The target is a DUF3868 domain-containing protein from Prevotellaceae.

Target sequence: MKKLNRYFALLLLAVLTATVATAKSKVSTIYAFGFAASFNDSTVYFSDIQEIPNAYLDAKSNFLLSRENYSYQLRDYLNEKGQSNRTCVIIYAPERKDVEKKFVTLRKKYTSSKKGNKPFEVKYLPSNEFRFKTIVPYEVEAERSSEETQGADATPQQ

Starting binder: QFIEEFMEDIDELFEDFEDYPPKPIEDGNKYRIKFKSGGEVYYLDIDVDELIVKFYNGKNKLLEKDKFKNEEELKQFALAIVLNFHPDEYED

A model of the two together, with the target as the first chain:
């Protein structure tokens, strides 16, 4: 009975640990492209559709975490190329076919409509010139730091 | 003005989106747009005067809030949210 009580206590501890460590995010490969536009002209930029490995998503909604930081990557790239003052966004989906559909839909808007009397000029950024890099969200870093502290990475002091 | 142009852009991109037309919220130039994606409800709140977007899930959890420099940036960001989360034709 004492041996069974020990195993039962270990099982209870494992269950409690699992429930406390419930993940708010999940890691997945996503497919994405970048889009950039400016109020000051009729030029828009599309990156190629890319894989982003190990992206962090909200576990329930599949909402991409740190979307703004991905957008900053495109903005910073375009700034380096002399194309400043652009609104940059990332468009993504868990499956390639879905992001391909978003790409075609958005491009159709800019190839079939005008900004005032001037048609949009659509430019492309190939993957060998610009690629998104995976962002690790602050919330994930904070969670890992807390778990490392609890997991005896450091001896408790006091 | 802003909301009319935004909804024209939405109608061009999404034929079904007009099932959830924008609803004015509070006084001023503020709108809520409801849409569904993957069986979940989302709310996109646009404050045109303050140039703020707030994006919520159906349980009113704030998912994203940003402020922009001008109406063009506001529109582009709002469009990107809809593109990322509106159900495509695979859901029906």
């Amino acid at each position: 009975m004492k041996k069974l009580n020990r195993y039962f206590a270990l099982l209870l501890l494992a269950v409690l640990t699992a429930t406390v460590a419930t993940a708010k995010s999940k890691v997945s490969t996503i497919y994405a492209f970048g889009f950039a536009a400016s109020f000051n002209d009729s030029t828009v930029y599309f990156s190629d559709i890319q894989e982003i490995p190990n992206a962090y998503l909200d576990a329930k909604s599949n909402f991409l975490l740190s979307r703004e930081n991905y957008s900053y990557q495109l903005r910073d790239y375009l700034n380096e190329k002399g194309q400043s003052n652009r609104t940059c966004v990332i468009i993504y989906a868990p499956e390639r076919k879905d992001v391909e559909k978003k790409f075609v839909t958005l491009r159709k808007k800019y190839t079939s409509s005008k900004k005032g009397n001037k048609p949009f000029e659509v430019k492309y950024l190939p993957s060998n010139e610009f690629r998104f890099k995976t962002i690790v969200p602050y919330e994930v870093e904070a969670e890992r730091s807390s778990e490392e502290t609890q997991g005896a990475d450091a001896t408790p002091q006091q | 003005q802003f909301i009319e142009e935004f909804m024209e852009d939405i109608d061009e991109l999404f034929e079904d989106f007009e099932d959830y037309p924008p609803k004015p919220i509070e006084d001023g130039n503020k709108y809520r747009i409801k849409f569904k994606s993957g069986g979940e409800v989302y709310y996109l709140d646009i404050d045109v005067d303050e140039l703020i977007v707030k994006f919520y899930n159906g349980k009113n959890k704030l998912l994203e809030k940003d402020k922009f420099k001008n109406e063009e940036e506001l529109k582009q960001f709002a469009l990107a949210i809809v593109l990322n989360f509106h159900p495509d034709e695979y859901e029906d």

All structures and binding effects described here come from computation, with nothing measured in the lab.

## Variant 1: F17A+Q76F

F17A+Q76F improves predicted binding and becomes the working design. In the binder's second helix, Phe76 gives up glutamine's hydrogen bond to target Tyr110, keeps Ala37 and Thr87, and reaches Phe35, Ala36 and Val89 as the binder repositions. A ring plausibly suits this largely nonpolar patch. Binder loop position 17 makes no lasting contact either way, though neither substitution is tested alone.

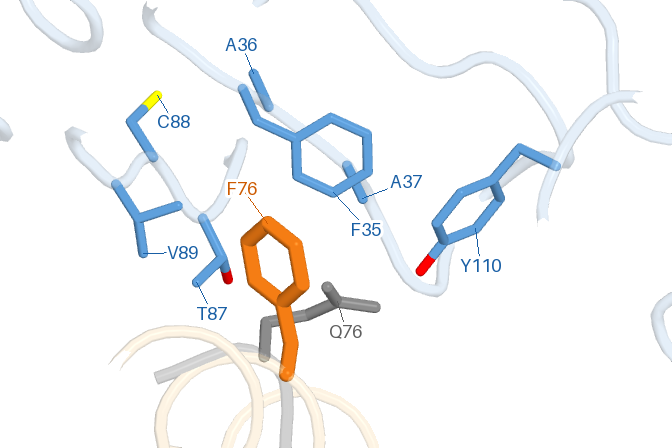
Q76F (old side chain gray, new orange) with target Phe35, Ala36, Ala37, Thr87, Val89 and Tyr110 in blue. In every panel, a dashed line is a polar contact in that particular model; the discussion ignores those that don't recur across predictions.

## Variant 2: N84Q

N84Q leaves predicted binding essentially unchanged and is not kept. The longer amide, late in the second helix, still hydrogen-bonds to the backbone of target Tyr92 but loses Ile90 and Ile91. The binder shifts and its Leu83 meets target Thr105, perhaps compensating.

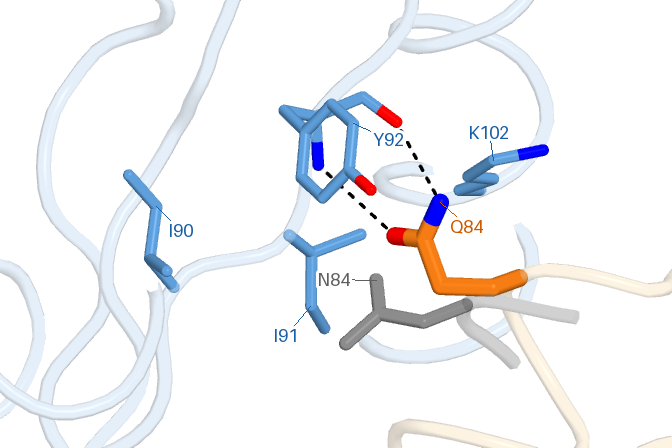
N84Q with target Ile90, Ile91, Tyr92 and Lys102.

## Variant 3: F55I

With F55I, the modelled interaction gets stronger, and the substitution is carried forward. In the working design, Phe55 on the third strand has no stable contact, whereas Ile55 rests against target Phe63. The smaller hydrophobe may let the sheet settle better, since binder Glu40 and Tyr42 now reach the target loop around Ser61.

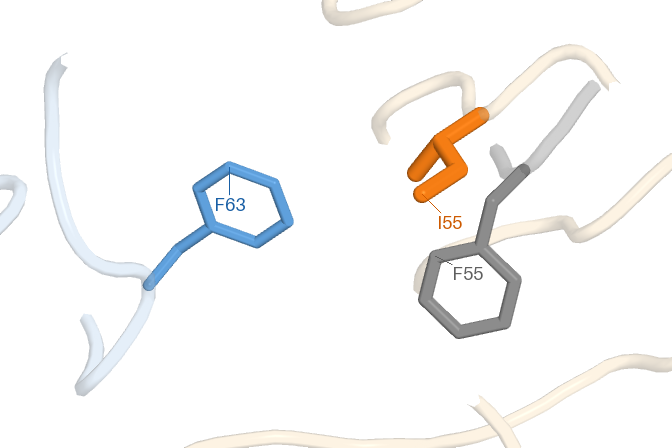
F55I beside target Phe63.

## Variant 4: F76W+A80E

F76W+A80E scores far below the working design. Binder Trp76 trades target Ala36 and Tyr110 for Phe39, while Glu80, a helical turn away, forms a salt bridge with target Arg67. The binder moves and loses contacts with target Lys60 and Ser61. Extra bulk, or a charge against the target's nonpolar Val89, could outweigh the new bridge.

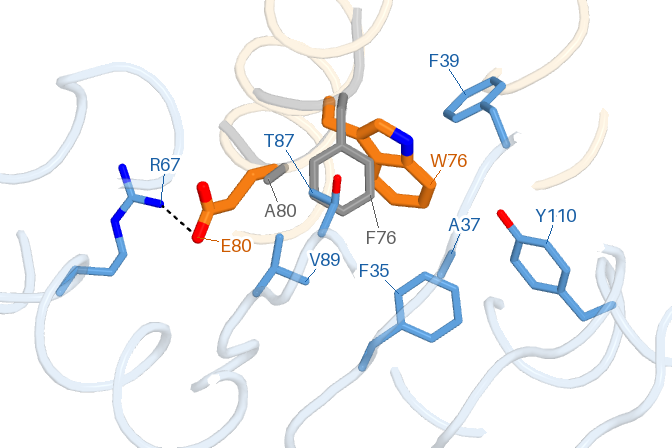
F76W+A80E near target Phe35, Phe39, Arg67 and Val89, with the old binder overlaid on the new pose.

## Variant 5: E40M+A80V

Predicted binding is sharply reduced by E40M+A80V. On the second strand, Met40 only grazes target Lys60, where glutamate lay against both Lys60 and Ser61. Binder Val80 adds target Ile91 to alanine's Val89 contact, but binder Phe77 loses Val89. A loosened sheet and a crowded helix are both possible causes.

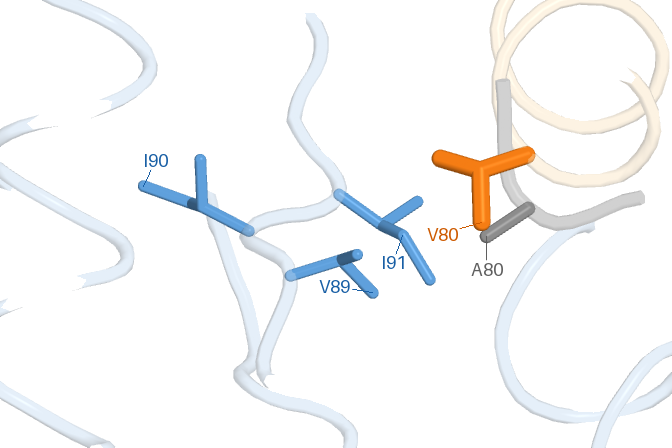
A80V with target Val89, Ile90 and Ile91.

## Variant 6: L79F

L79F weakens the modelled interaction. This second-helix position keeps target Lys109 and gains Leu106, but nearby binder Leu83 loses target Thr105 and its backbone hydrogen bond to Lys102. The larger ring seems to gain its contact at a neighbour's expense.

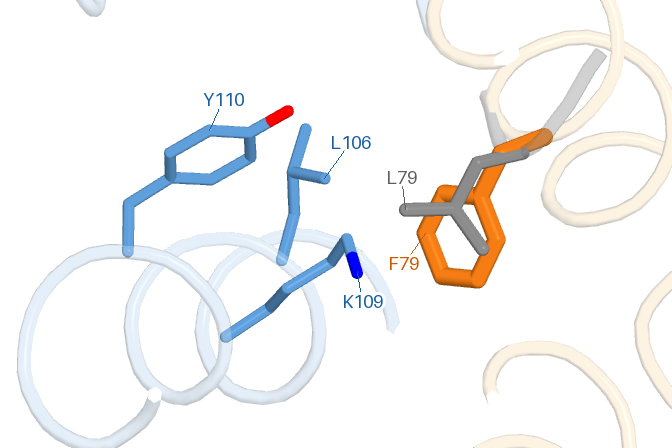
L79F with target Leu106, Lys109 and Tyr110.

## Variant 7: E64K

E64K greatly reduces predicted binding. Glu64, on the binder's fourth strand, forms a salt bridge with target Arg67 despite lying near target Glu68. Lysine finds no lasting partner, and the binder shifts, losing contacts at target Lys60 and Ser61. The bridge apparently matters more than relieving repulsion between the acids.

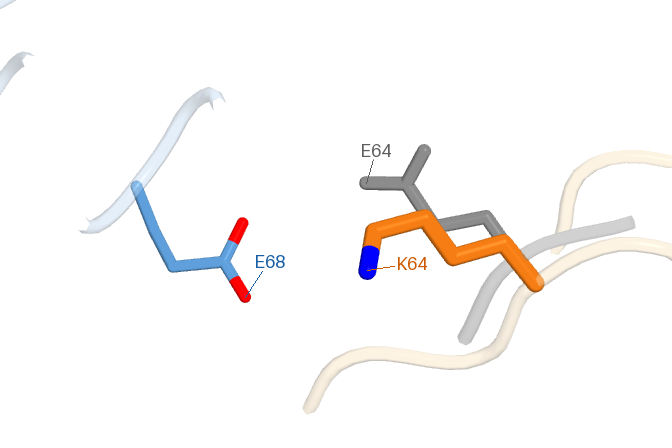
E64K near target Glu68, with the old binder overlaid on the new pose.

## Variant 8: E64P+E73R

E64P+E73R scores far below the working design, and the binder cannot be placed reliably, so its new contacts are unknown. The substitutions remove the acid that pairs with target Arg67 and the second-helix acid that hydrogen-bonds to target Thr87 and the Phe39 backbone. Proline may also disrupt the strand.

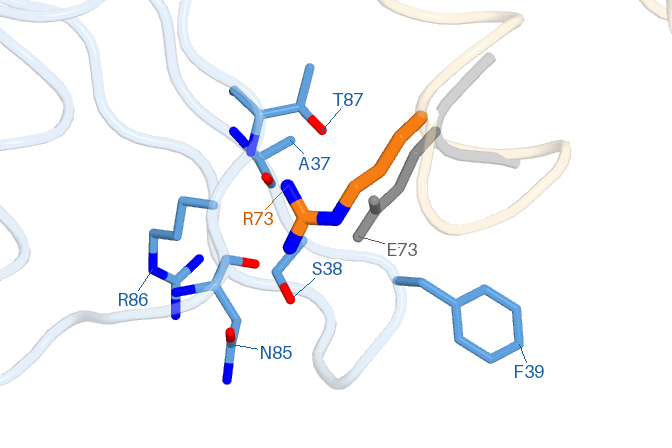
E73R near target Phe39, Arg86 and Thr87, with the variant overlaid on the earlier pose.

## Variant 9: L13K+I55L

The modelled interaction gets much weaker with L13K+I55L. In the first helix, Lys13 keeps target Thr105 but loses Lys109, and binder Glu12 loses its salt bridge to that lysine as the binder moves. Charge repulsion is a reasonable suspect. Binder Leu55 still meets target Phe63, though its altered shape could contribute.

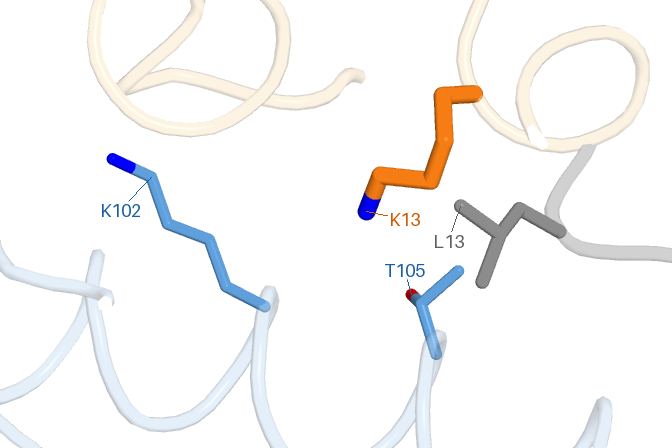
L13K near target Lys102 and Thr105, with the old binder overlaid on the new pose.

## Variant 10: L13Q

L13Q reduces predicted binding. Leucine sits against target Thr105 and Lys109, while glutamine merely brushes them and Leu106. This single substitution suggests that the position prefers a hydrophobe, which can lie along the nonpolar stem of a lysine.

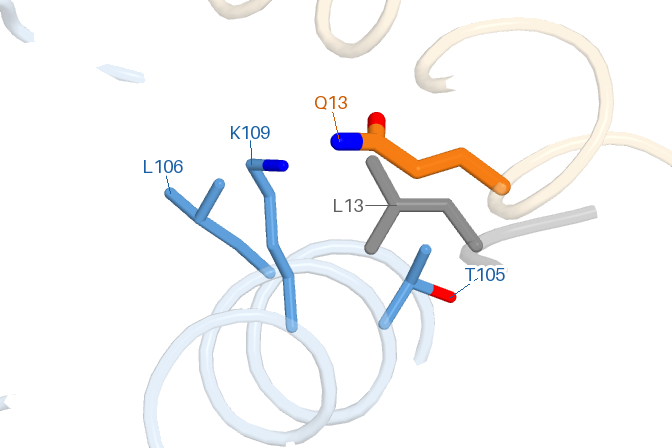
L13Q with target Thr105, Leu106 and Lys109.

## Variant 11: D19Y+E73D

D19Y+E73D scores far above the working design and replaces it. The shorter Asp73 keeps the hydrogen bond to the backbone of target Phe39, but no longer leans on that residue or bonds to Thr87. Binder loop position 19 has no persistent contact before or after.

Elsewhere, binder Glu15 gains a salt bridge with target Lys108, and binder Phe35 and Ser37 engage target Phe63, the serine by hydrogen-bonding to its backbone. Binder Phe76 loses some contacts. The benefit may therefore be indirect, and neither substitution can be credited alone.

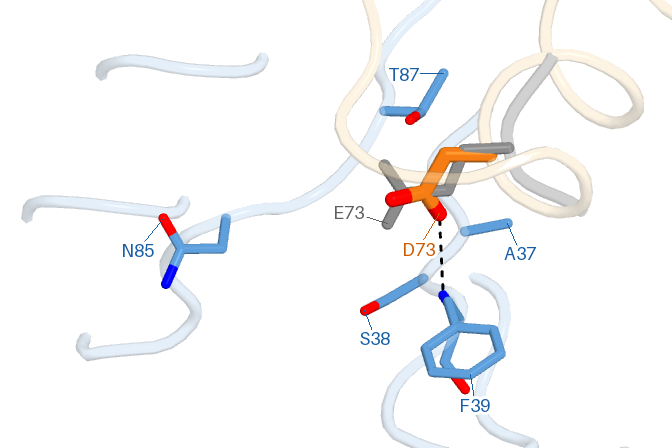
E73D with target Ser38, Phe39 and Thr87.

## Variant 12: E40Y+N84Q

E40Y+N84Q gives a weaker modelled interaction. Binder Tyr40 keeps glutamate's contacts and adds a hydrogen bond to the backbone of target Lys60, while Gln84 loses target Ile91. Binder Phe35 and Ser37 also lose interactions with the target's Asn62 and Phe63 loop, which may outweigh the added bond.

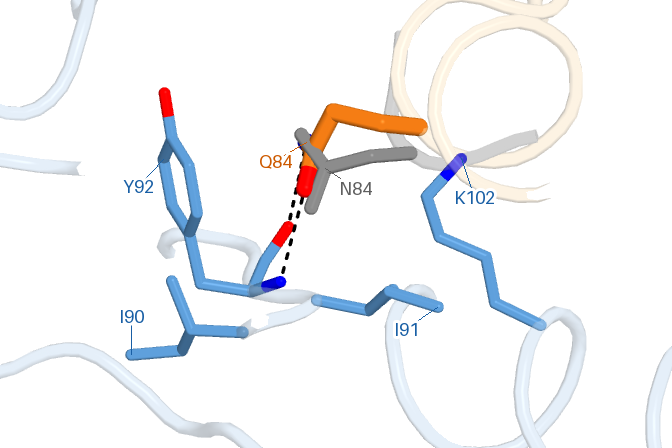
N84Q beside target Ile90, Ile91, Tyr92 and Lys102.

## Variant 13: G38E+N84Q

Predicted binding drops with G38E+N84Q. Binder loop residue Gly38 skims target Lys60 through Asn62, whereas glutamate skims only Asn62. Binder Gln84 again loses target Ile91, and the same first-strand interactions disappear. Their recurrence hints that N84Q is less well tolerated than earlier, although losing glycine's flexibility could also matter.

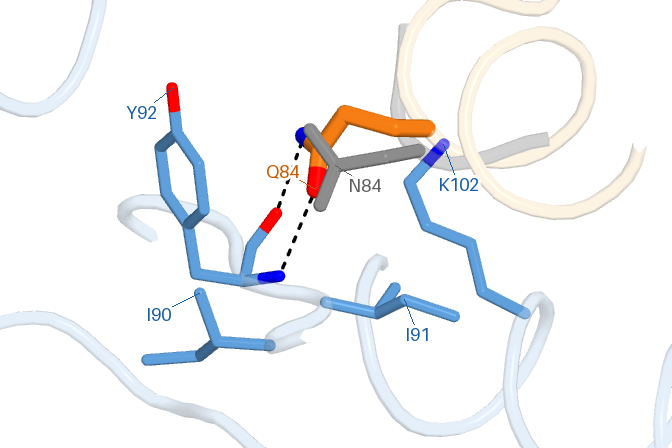
N84Q facing target Ile90, Ile91, Tyr92 and Lys102.

## Variant 14: E12Q+N84Q

E12Q+N84Q scores below the working design. In the first helix, Gln12 replaces a salt bridge to target Lys109 with a hydrogen bond, giving up charge attraction. The losses at target Ile91, Asn62 and Phe63 recur, so either substitution could be responsible.

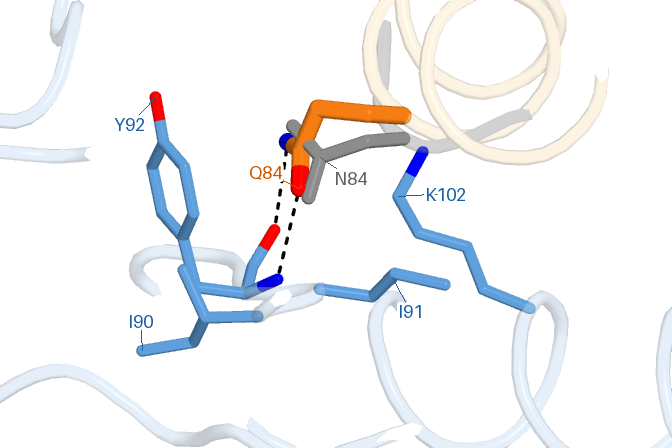
N84Q alongside target Ile90, Ile91, Tyr92 and Lys102.

## Variant 15: K61R

K61R lowers predicted binding. Neither side chain at this binder loop position holds a target contact, so there is no direct explanation. Binder Phe35 and Ser37 do stop resting against target Phe63, while new contacts form at target Arg67 and Asn85.

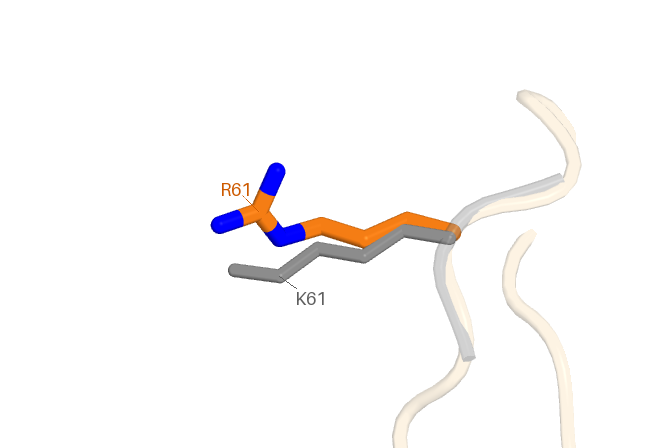
K61R, with no target residue near enough to draw.

## Variant 16: I81S+P87D

With I81S+P87D, the modelled interaction weakens. In the second helix, Ser81 hydrogen-bonds to target Arg67, where isoleucine lightly touched Arg67 and Val89. Binder loop position 87 has no regular partner in either form. Interactions with target Phe63 are lost again, possibly because removing a hydrophobe or a proline alters the binder's shape.

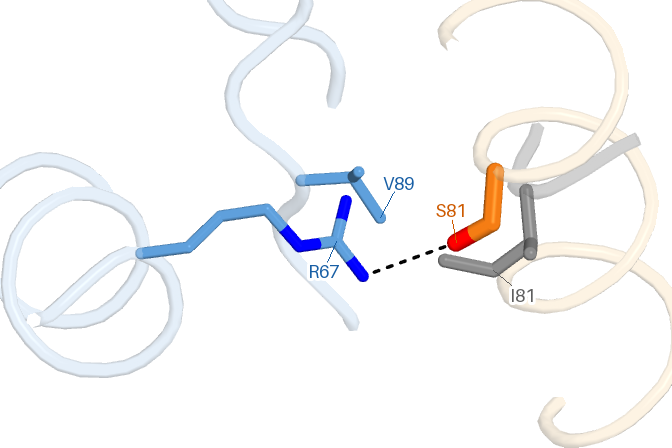
I81S with target Arg67 and Val89.

## Variant 17: K69N

K69N scores about level with the working design and is not adopted. This binder loop lysine only glances off target Asn85, and asparagine has no consistent contact, so there is probably little to lose.

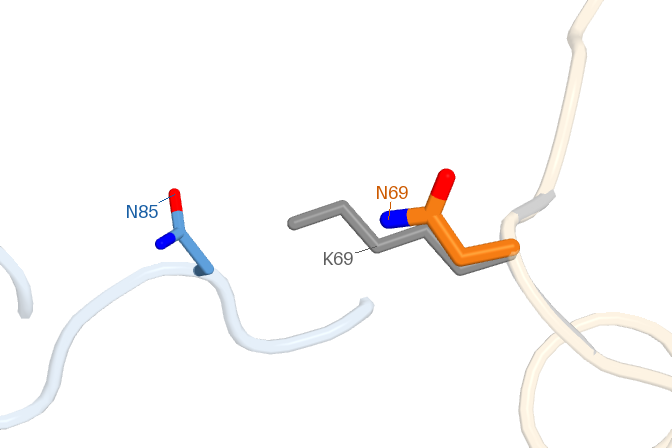
K69N near target Asn85.

## Variant 18: L63A

L63A makes the modelled interaction much weaker. Binder Leu63, on the fourth strand, lies against target Phe63, which alanine scarcely reaches. The binder shifts, its Phe35 leaves that ring, and its Glu15 loses the bridge to target Lys108. Leucine's bulk probably helps seat the whole interface.

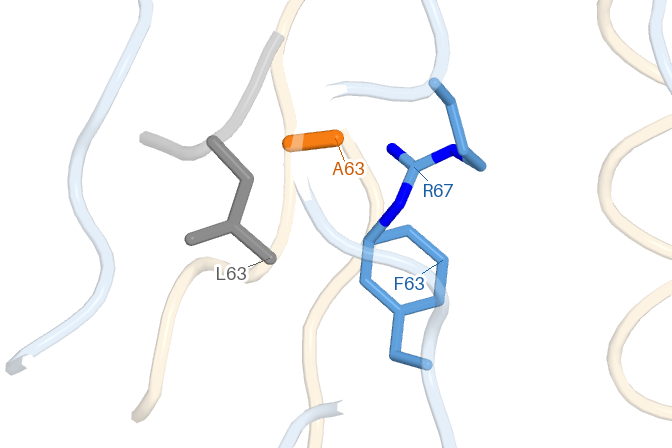
L63A with target Phe63 and Arg67.

## What the predictions favor

The best design is variant 11, which carries F17A+D19Y+F55I+E73D+Q76F. It scores far above the start, and its interface is predicted with confidence.

Final binder: QFIEEFMEDIDELFEDAEYYPPKPIEDGNKYRIKFKSGGEVYYLDIDVDELIVKIYNGKNKLLEKDKFKNEEDLKFFALAIVLNFHPDEYED

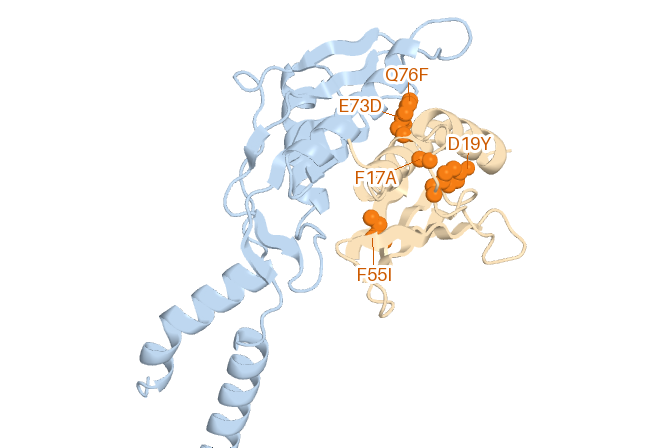
The final complex, with the target pale blue, the binder pale orange and side chains changed from the start as orange spheres.

The predictions favor a hydrophobic cradle for target Phe63, built from binder Phe35, Tyr42, Ile55 and Leu63, with Ser37 hydrogen-bonding to the target loop's backbone. On the binder's second helix, they favor phenylalanine at 76 near target Ala37 and leucine over phenylalanine at 79. Less firmly, because the evidence comes from paired substitutions, they support a short acid at 73, alanine at 80 and asparagine at 84.

Opposite the target's basic residues, the preferred binder offers acids: Glu64 for Arg67, Asp9 and Glu12 for Lys109, and Glu15 for Lys108, with nonpolar Leu13 alongside. The predictions disfavor reversing the charge at binder position 64, making 13 polar, shrinking 63, or accepting a new polar contact at the cost of the hold on the target loop from Lys60 to Phe63.